# Designing a nanobody against a Pseudomonas DUF1795 protein

A helical tryptophan, with leucine and isoleucine nearby, marks this site on a DUF1795 domain-containing protein from Pseudomonas. The binder is a nanobody, numbered sequentially along its chain. All structures and binding changes here are computed, not measured.

Target: MSDNDRLKSRITFKSSEFFTFPETDEHYRATVKLTPSRLIRVTLSDFKASFTTQQVYEIATGLINAVISSFDHNHSKPDKSKVQSAHDHWTALILRHNPFGSHQTSDLLHVVSTGRNFLMEGALLDPEPMVEFGDGEEPIYEFQIRLDGQYVIMSFGWVSWSLRRSEAQWLAEQLWTAVFLATKPKAQINQERAKGVCAI

Starting nanobody: QVQLVETGGGLVQAGGSLRLSCAASGNTFGIFMMGWFRQAPGKQRELVAAIFSGGTTIYADSVKGRFTISRDNTKGSVYLQMNSLKPEDTAVYYCAALQFSGGFNSEDYWGRGTQVTVSS

Predicted structure:
Amino acid sequence: MSDNDRLKSRITFKSSEFFTFPETDEHYRATVKLTPSRLIRVTLSDFKASFTTQQVYEIATGLINAVISSFDHNHSKPDKSKVQSAHDHWTALILRHNPFGSHQTSDLLHVVSTGRNFLMEGALLDPEPMVEFGDGEEPIYEFQIRLDGQYVIMSFGWVSWSLRRSEAQWLAEQLWTAVFLATKPKAQINQERAKGVCAI
Amino acid sequence: QVQLVETGGGLVQAGGSLRLSCAASGNTFGIFMMGWFRQAPGKQRELVAAIFSGGTTIYADSVKGRFTISRDNTKGSVYLQMNSLKPEDTAVYYCAALQFSGGFNSEDYWGRGTQVTVSS
């Protein structure tokens, strides 16, 4: 197998979009990337972290639920049983192609409602940090998704992004796409690349 | 609250084409993803193709390059163009939708299914 053939057969996914800081109208790059280790790397400006498929599934779910909730100022109280049931069904159907067997939903993220607001929070472990840590400890981010009017506020530790609905929806879609691709055999991804355009 | 109706299944020779349609009706606000799943006899139901409300698409590897999912946002209809059909594509095809209604409320909906049979 030539080096060019090996390069063509790499398992990669990368999707980027420019987001906007609402206070300054300055642009920053948002990137979702599937790594060779099947972790999903999220980049928001200078922030970079890697997540498991289970963590990303919950982040993406939180983002899209926040987007939907932002359209109704007289929000219904959350019914976590409905959310869990529907998500588990679709996730189980998508992840049936996962060669690693069934996965449990992460226990690190919890949904907390305060009536008129949407809140999802927890802690996320980055299993493949970009920077080596001295004691072998991995970064744990305090994570939050909440609403502030029409904006979806997403936080990792001390850094927050105010996401427009379209930005949050784009991010959720790329994260779900990355989860799907992370569960695919390598040969299936190479078949998509042979057509010259990877469907996201 | 959402009803999904599939049309376009049937019998076709190998190498042929079919186009499946799925019409969504009722309260369709907040549908995040629609798609097609299939179930062959003795096998588990599997994803064939899905399309997100923002336009992103996902395909199973076995159909990539032969099948195309698309959506008509004005009608709320989803289509699956199936080209270069093989006997292995024989299955009942189900339309499905995942809807979020805010406040962490979500529901999935399923059509009754339509038979696709590909003969040699």
């Amino acid at each position: 197998m030539s080096d060019n053939d090996r390069l063509k057969s790499r398992i990669t996914f990368k999707s980027s979009e420019f987001f906007t800081f609402p206070e300054t109208d300055e642009h920053y790059r948002a990137t979702v990337k599937l790594t060779p280790s099947r972790l999903i790397r999220v980049t928001l400006s200078d922030f970079k972290a890697s997540f498991t498929t289970q963590q990303v599934y919950e982040i993406a779910t939180g983002l899209i639920n926040a987007v939907i909730s932002s359209f109704d100022h007289n929000h219904s109280k959350p019914d976590k049983s409905k959310v869990q049931s529907a998500h588990d069904h679709w996730t189980a159907l998508i992840l049936r192609h996962n060669p690693f067997g069934s996965h449990q939903t992460s226990d690190l993220l919890h949904v907390v409602s305060t009536g008129r607001n949407f809140l999802m929070e927890g802690a996320l472990l980055d299993p493949e940090p970009m920077v080596e840590f001295g004691d072998g400890e991995e970064p744990i981010y305090e994570f939050q998704i909440r609403l502030d009017g029409q904006y979806v506020i997403m936080s990792f530790g001390w850094v927050s992004w105010s996401l427009r609905r379209s930005e949050a929806q784009w991010l959720a879609e790329q994260l779900w796409t990355a989860v799907f691709l992370a569960t695919k055999p390598k040969a299936q991804i190479n078949q998509e690349r042979a057509k010259g355009v990877c469907a996201i | 609250q959402v009803q999904l109706v599939e049309t376009g299944g049937g019998l076709v020779q190998a190498g042929g084409s079919l186009r499946l349609s799925c019409a969504a009706s009722g309260n369709t606000f907040g549908i995040f993803m629609m798609g097609w799943f299939r179930q062959a006899p003795g096998k588990q139901r599997e994803l064939v193709a899905a399309i997100f409300s923002g336009g992103t698409t996902i395909y199973a590897d076995s159909v990539k390059g032969r099948f195309t999912i698309s959506r008509d946002n004005t009608k709320g209809s989803v289509y699956l163009q199936m080209n270069s059909l093989k006997p292995e594509d024989t299955a009942v095809y189900y339309c499905a939708a995942l809807q979020f209604s805010g406040g962490f409320n979500s529901e999935d909906y399923w059509g009754r299914g339509t038979q696709v049979t590909v003969s040699s």

Each design edits the incumbent, the best nanobody so far, and is compared with it.

## Design 1

Is D108R, in CDR3, likely to gain or lose affinity?

Prediction: Likely to lose a great deal. The aspartate hydrogen-bonds to target H89 and packs against target W90. With arginine, no reliable pose emerges, perhaps because a long, positive side chain fits poorly here.

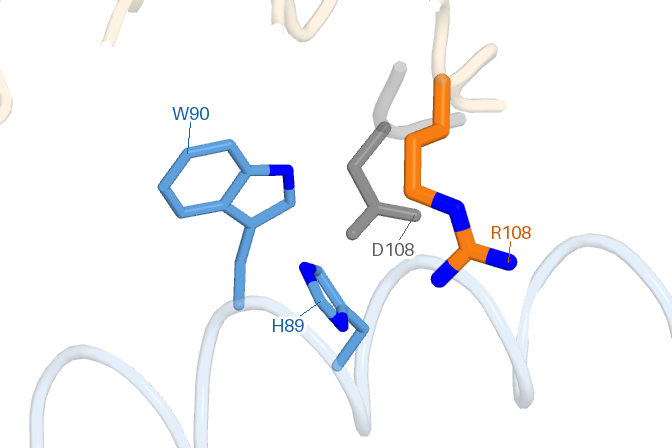
D108R near target H89 and W90, with the old side chain gray, the new one orange and target residues blue. Each close-up shows one of several predicted models, with close polar atoms joined by dashes; the description keeps to bonds found in a majority of the models.

## Design 2

Is the CDR3 variant L98K a stronger or weaker binder than the incumbent?

Prediction: Much weaker. Leucine rests against target W90, while the lysine variant has no dependable placement. Burying a charge at this hydrophobic contact is probably costly.

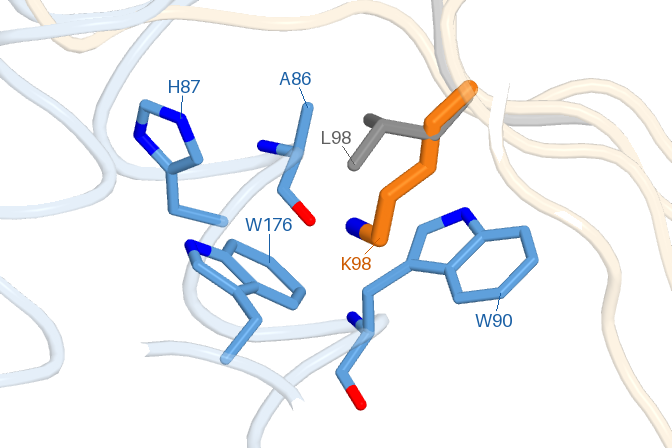
L98K, laid onto the earlier pose, with target A86, H87, W90 and W176.

## Design 3

Could D108V give the binder a tighter hold?

Prediction: No, the hold stays similar. Valine gives up the contacts with target H89 and W90 and makes no steady replacement, while binder I58 gains packing on target T177. The aspartate appears dispensable.

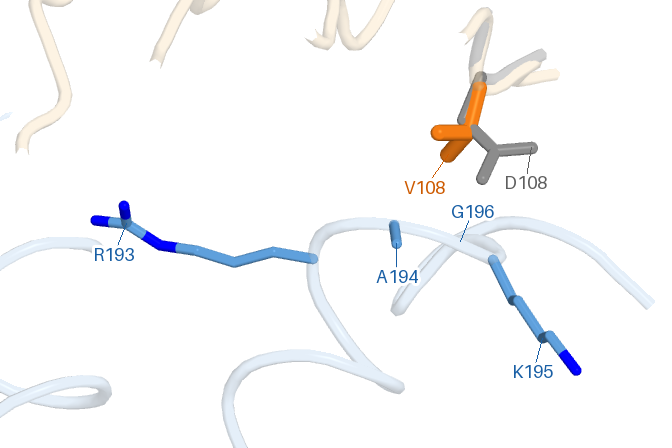
D108V, with the old binder laid onto the new pose, and target R193, A194, K195 and G196.

## Design 4

What does D108T do to binding?

Prediction: It enhances binding. Threonine loses the hydrogen bond to target H89 but, unlike valine, keeps the packing on target W90. A small, neutral, polar side chain may suit this spot best. D108T is carried forward.

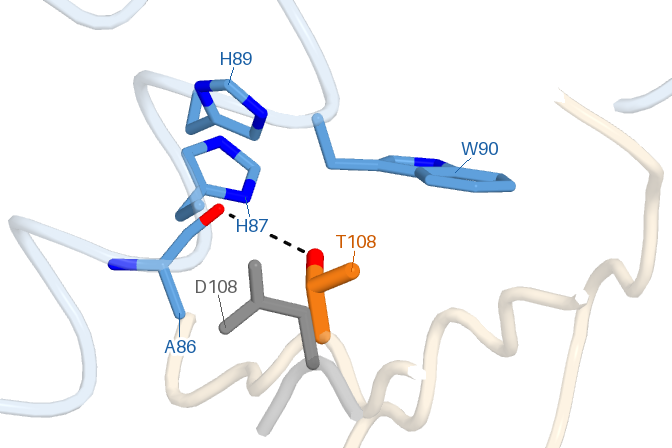
D108T with target A86, H87, H89 and W90.

## Design 5

Is E107D, in CDR3, likely to gain or lose affinity?

Prediction: Likely neither. Glutamate only grazes target A86, and the shorter aspartate has no lasting contact, so little seems at stake. The incumbent stays.

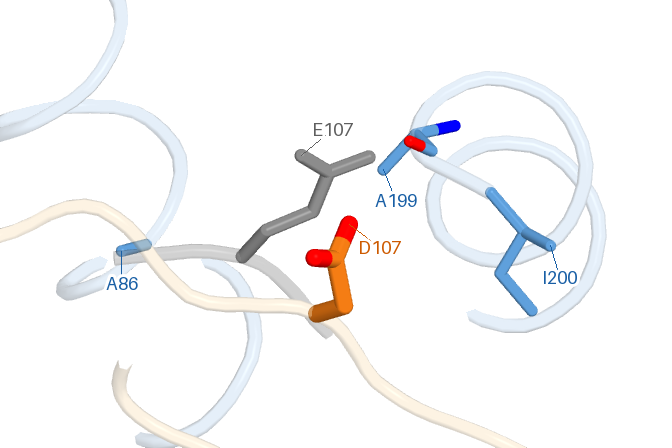
E107D with target A86, A199 and I200.

## Design 6

Does S106I, in CDR3, make a stronger or weaker binder?

Prediction: Much weaker. Serine hydrogen-bonds to target H87, and the isoleucine variant finds no convincing pose. Losing the hydroxyl or adding branched bulk could be responsible.

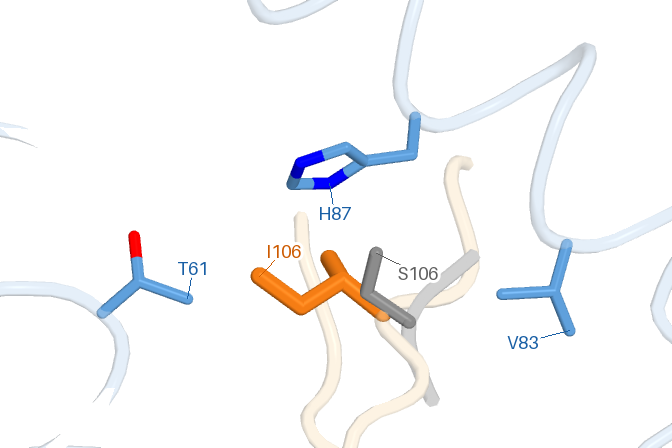
S106I, laid onto the earlier pose, with target T61, V83 and H87.

## Design 7

Could F104Y, in CDR3, tighten the hold?

Prediction: No, it stays similar. Phenylalanine nestles among target T61, G62, N65, V111, F118 and M120. Tyrosine keeps T61, V111 and N65, including a backbone hydrogen bond to N65, but loses the rest. Binder M33 also leaves target I94, and binder A96 leaves target W90. These losses do not explain the level result, and F104 stays.

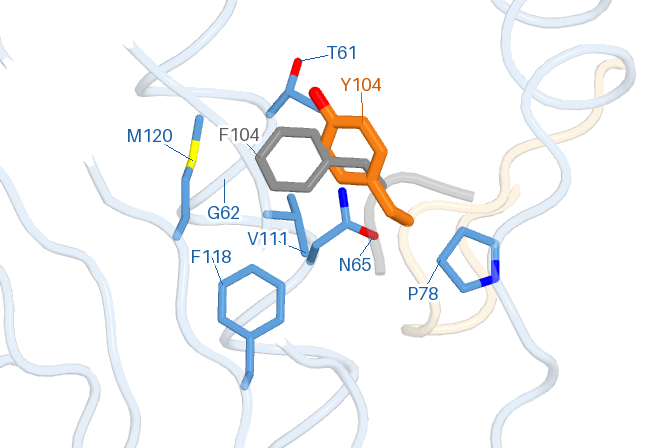
F104Y with target T61, G62, N65, P78, V111, F118 and M120.

## Design 8

What does G103D, in CDR3, do to binding?

Prediction: It enhances binding. Glycine merely brushes target N65, S69 and S76, whereas aspartate packs against target T114. The backbone of binder G102 gains hydrogen bonds to target N65 and S69, although binder W110 loses target H89. Aspartate may settle the loop into a better shape. G103D joins D108T in the incumbent.

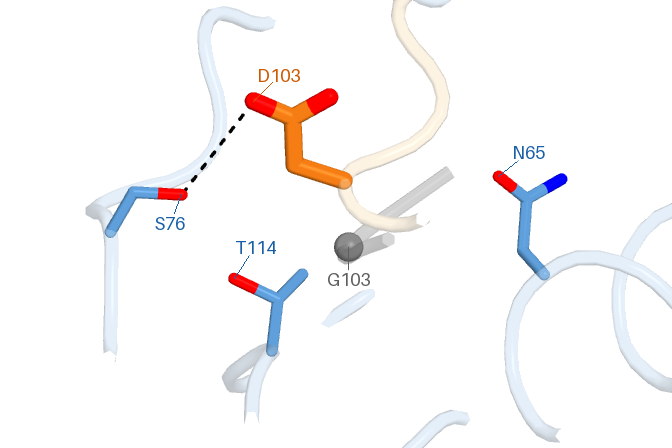
G103D with target N65, S76 and T114.

## Design 9

Is G54Y, in CDR2, likely to gain or lose affinity?

Prediction: Likely to lose a great deal. Tyrosine keeps glycine's backbone hydrogen bond to target E173 and adds packing on target S166, Q169 and E173. Binder S53 gains a backbone bond to E173 and binder W110 regains target H89, but binder T56 loses a hydrogen bond to E173. The added contacts may come at the price of a strained loop.

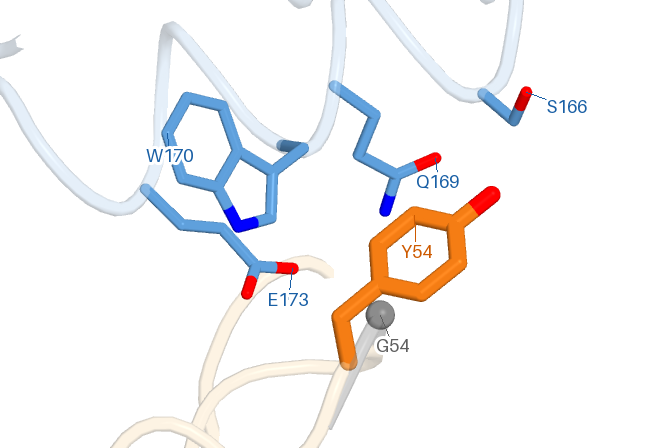
G54Y with target S166, Q169, W170 and E173.

## Design 10

Is G54D a stronger or weaker binder than the incumbent?

Prediction: Much weaker. Where glycine's backbone bonds to target E173, aspartate leaves the complex without a trustworthy pose. Repulsion between the acids could add to the cost of introducing a side chain.

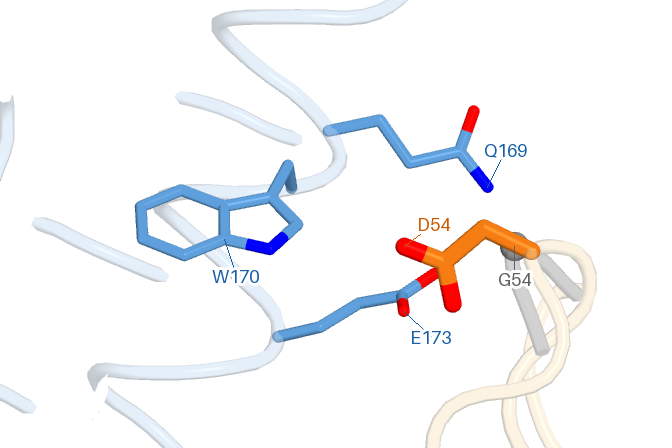
G54D, laid onto the earlier pose, with target Q169, W170 and E173.

## Design 11

Could G54T give a tighter hold?

Prediction: No, a far looser one. Threonine keeps the backbone bond to target E173 and adds side-chain bonding and packing there, so contacts do not explain the loss. With aromatic, acidic and small polar replacements all faring badly, the loop probably needs glycine's backbone freedom.

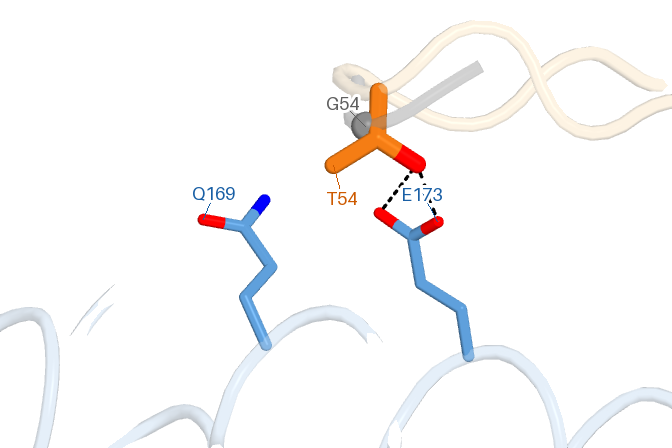
G54T with target Q169 and E173.

## Design 12

What does F29D, in CDR1, do to binding?

Prediction: It severely impairs binding. Phenylalanine lies against target I68 and F71, and the aspartate variant cannot be placed with confidence. A short, charged group is presumably poor cover for that greasy patch.

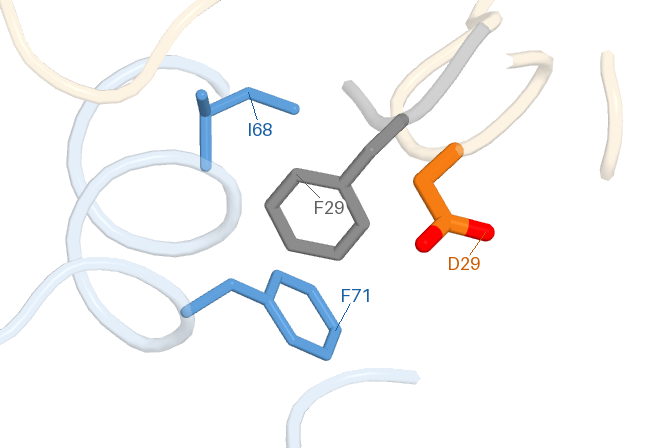
F29D with target I68 and F71.

## Design 13

Is G102S, in CDR3, likely to gain or lose affinity?

Prediction: Likely to lose a great deal. Glycine's backbone bonds to target N65 and S69 give way to glancing contacts with target I68, S69, N74, K77 and T114. The pose shifts, and binder D103 leaves T114. Even a small side chain seems to disturb this turn.

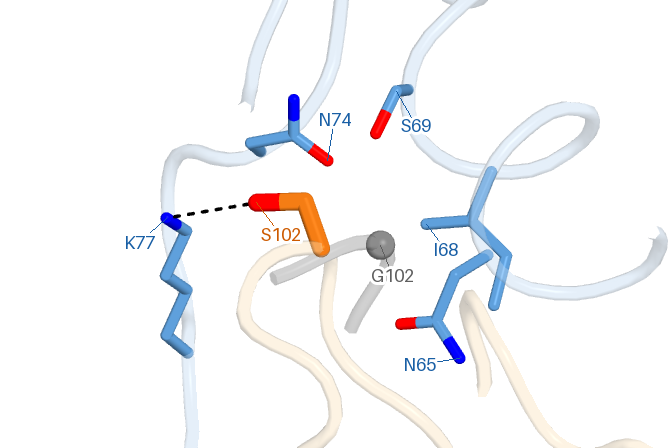
G102S with target N65, I68, S69, N74 and K77.

## Design 14

Does F52L, in CDR2, make a stronger or weaker binder?

Prediction: Much weaker. Phenylalanine packs on target E173 and W176, but leucine reaches only E173. Binder E46, L47 and F104 gain contacts with target R96, I94 and T114, respectively. These apparently cannot replace the aromatic contact with W176.

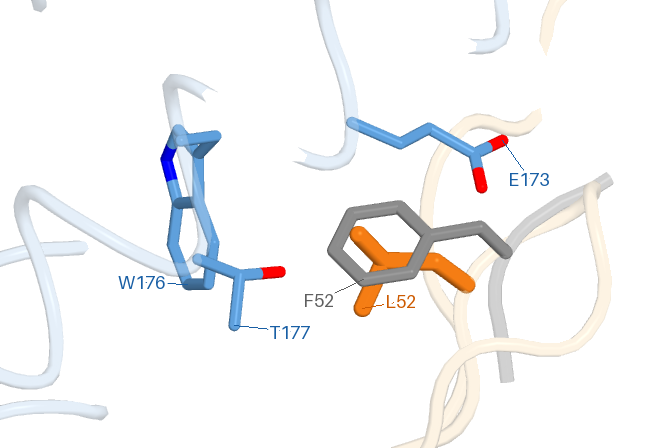
F52L with target E173, W176 and T177.

## Design 15

Could F100Y, in CDR3, tighten the hold?

Prediction: Yes, a tighter hold. Both rings pack against target T61 and I64, but tyrosine trades target I68 for N65. Its hydroxyl may suit the partly polar surroundings, though no new hydrogen bond appears. The incumbent becomes F100Y/G103D/D108T.

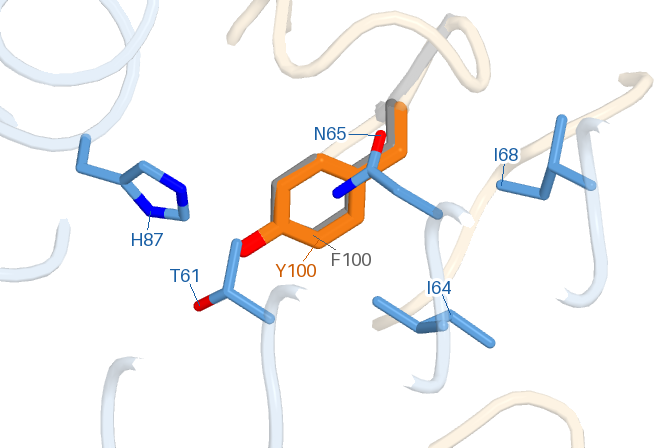
F100Y with target T61, I64, N65, I68 and H87.

## Design 16

What does D103Y do to binding?

Prediction: It impairs binding. Tyrosine keeps aspartate's contact with target T114 and adds target K77, but binder F104 loses target V83. The larger residue may nudge its neighbor out of position.

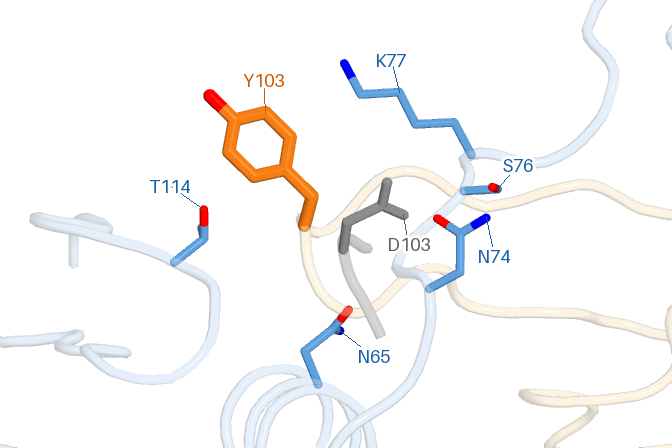
D103Y with target N65, N74, S76, K77 and T114.

## Design 17

Is Y100N likely to gain or lose affinity?

Prediction: Likely to lose a great deal. Tyrosine packs on target T61, I64 and N65; asparagine packs on target I64 and I68 and hydrogen-bonds to N65. Binder M33 gains target I94, but binder G102 loses its backbone bond to N65. Since phenylalanine also serves here, the ring probably matters more than polarity alone.

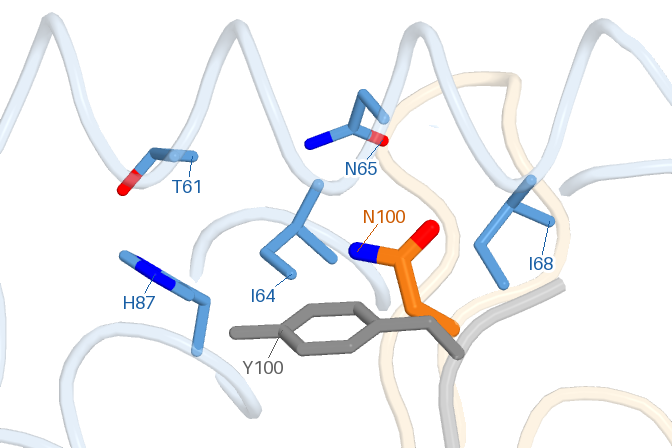
Y100N with target T61, I64, N65, I68 and H87.

## Design 18

Is S106P a stronger or weaker binder than the incumbent?

Prediction: Much weaker. Serine by now only skims target A86. Proline packs against it, but binder D103 loses target T114. Like isoleucine, proline may restrict the shape CDR3 can adopt.

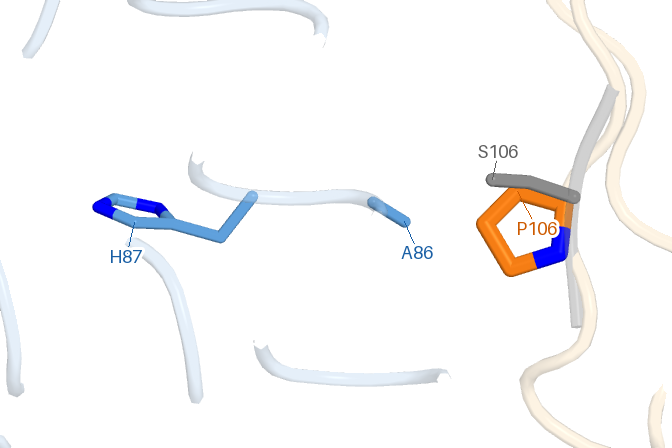
S106P with target A86 and H87.

## What this target wants

The best design is F100Y/G103D/D108T, from design 15. It has a confidently modelled interface and is predicted to bind far better than the starting nanobody.

Final nanobody: QVQLVETGGGLVQAGGSLRLSCAASGNTFGIFMMGWFRQAPGKQRELVAAIFSGGTTIYADSVKGRFTISRDNTKGSVYLQMNSLKPEDTAVYYCAALQYSGDFNSETYWGRGTQVTVSS

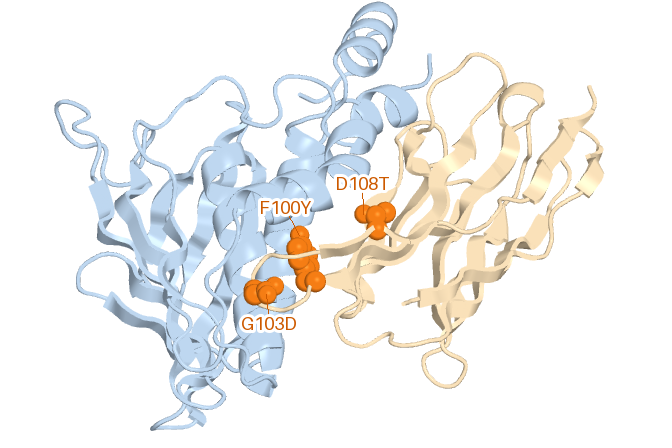
The final complex, with the target pale blue, the binder pale orange and the side chains changed from the start as orange spheres.

The predictions favor hydrophobic cover for the target's helices: binder L98 on target W90, binder F52 on target W176, and binder F29 on target I68 and F71. Binder F32, M33, F37, L47 and I58 extend that cover, though no edit tests them. Binder position 100 favors a ring, preferably tyrosine, against target T61, I64 and N65. Binder F104 fills the pocket by target V111, F118 and M120, where tyrosine offers no gain.

The predictions also favor glycine at binder positions 54 and 102, whose backbones bond to target E173 and to target N65 and S69, respectively. Elsewhere in CDR3, small polar residues do best: aspartate at 103, serine at 106 and threonine at 108. They argue against charges at binder positions 29 and 98, arginine at 108, bulk at 103, and isoleucine or proline at 106. Extra contacts are a poor guide on their own, since several edits add them and still weaken predicted binding.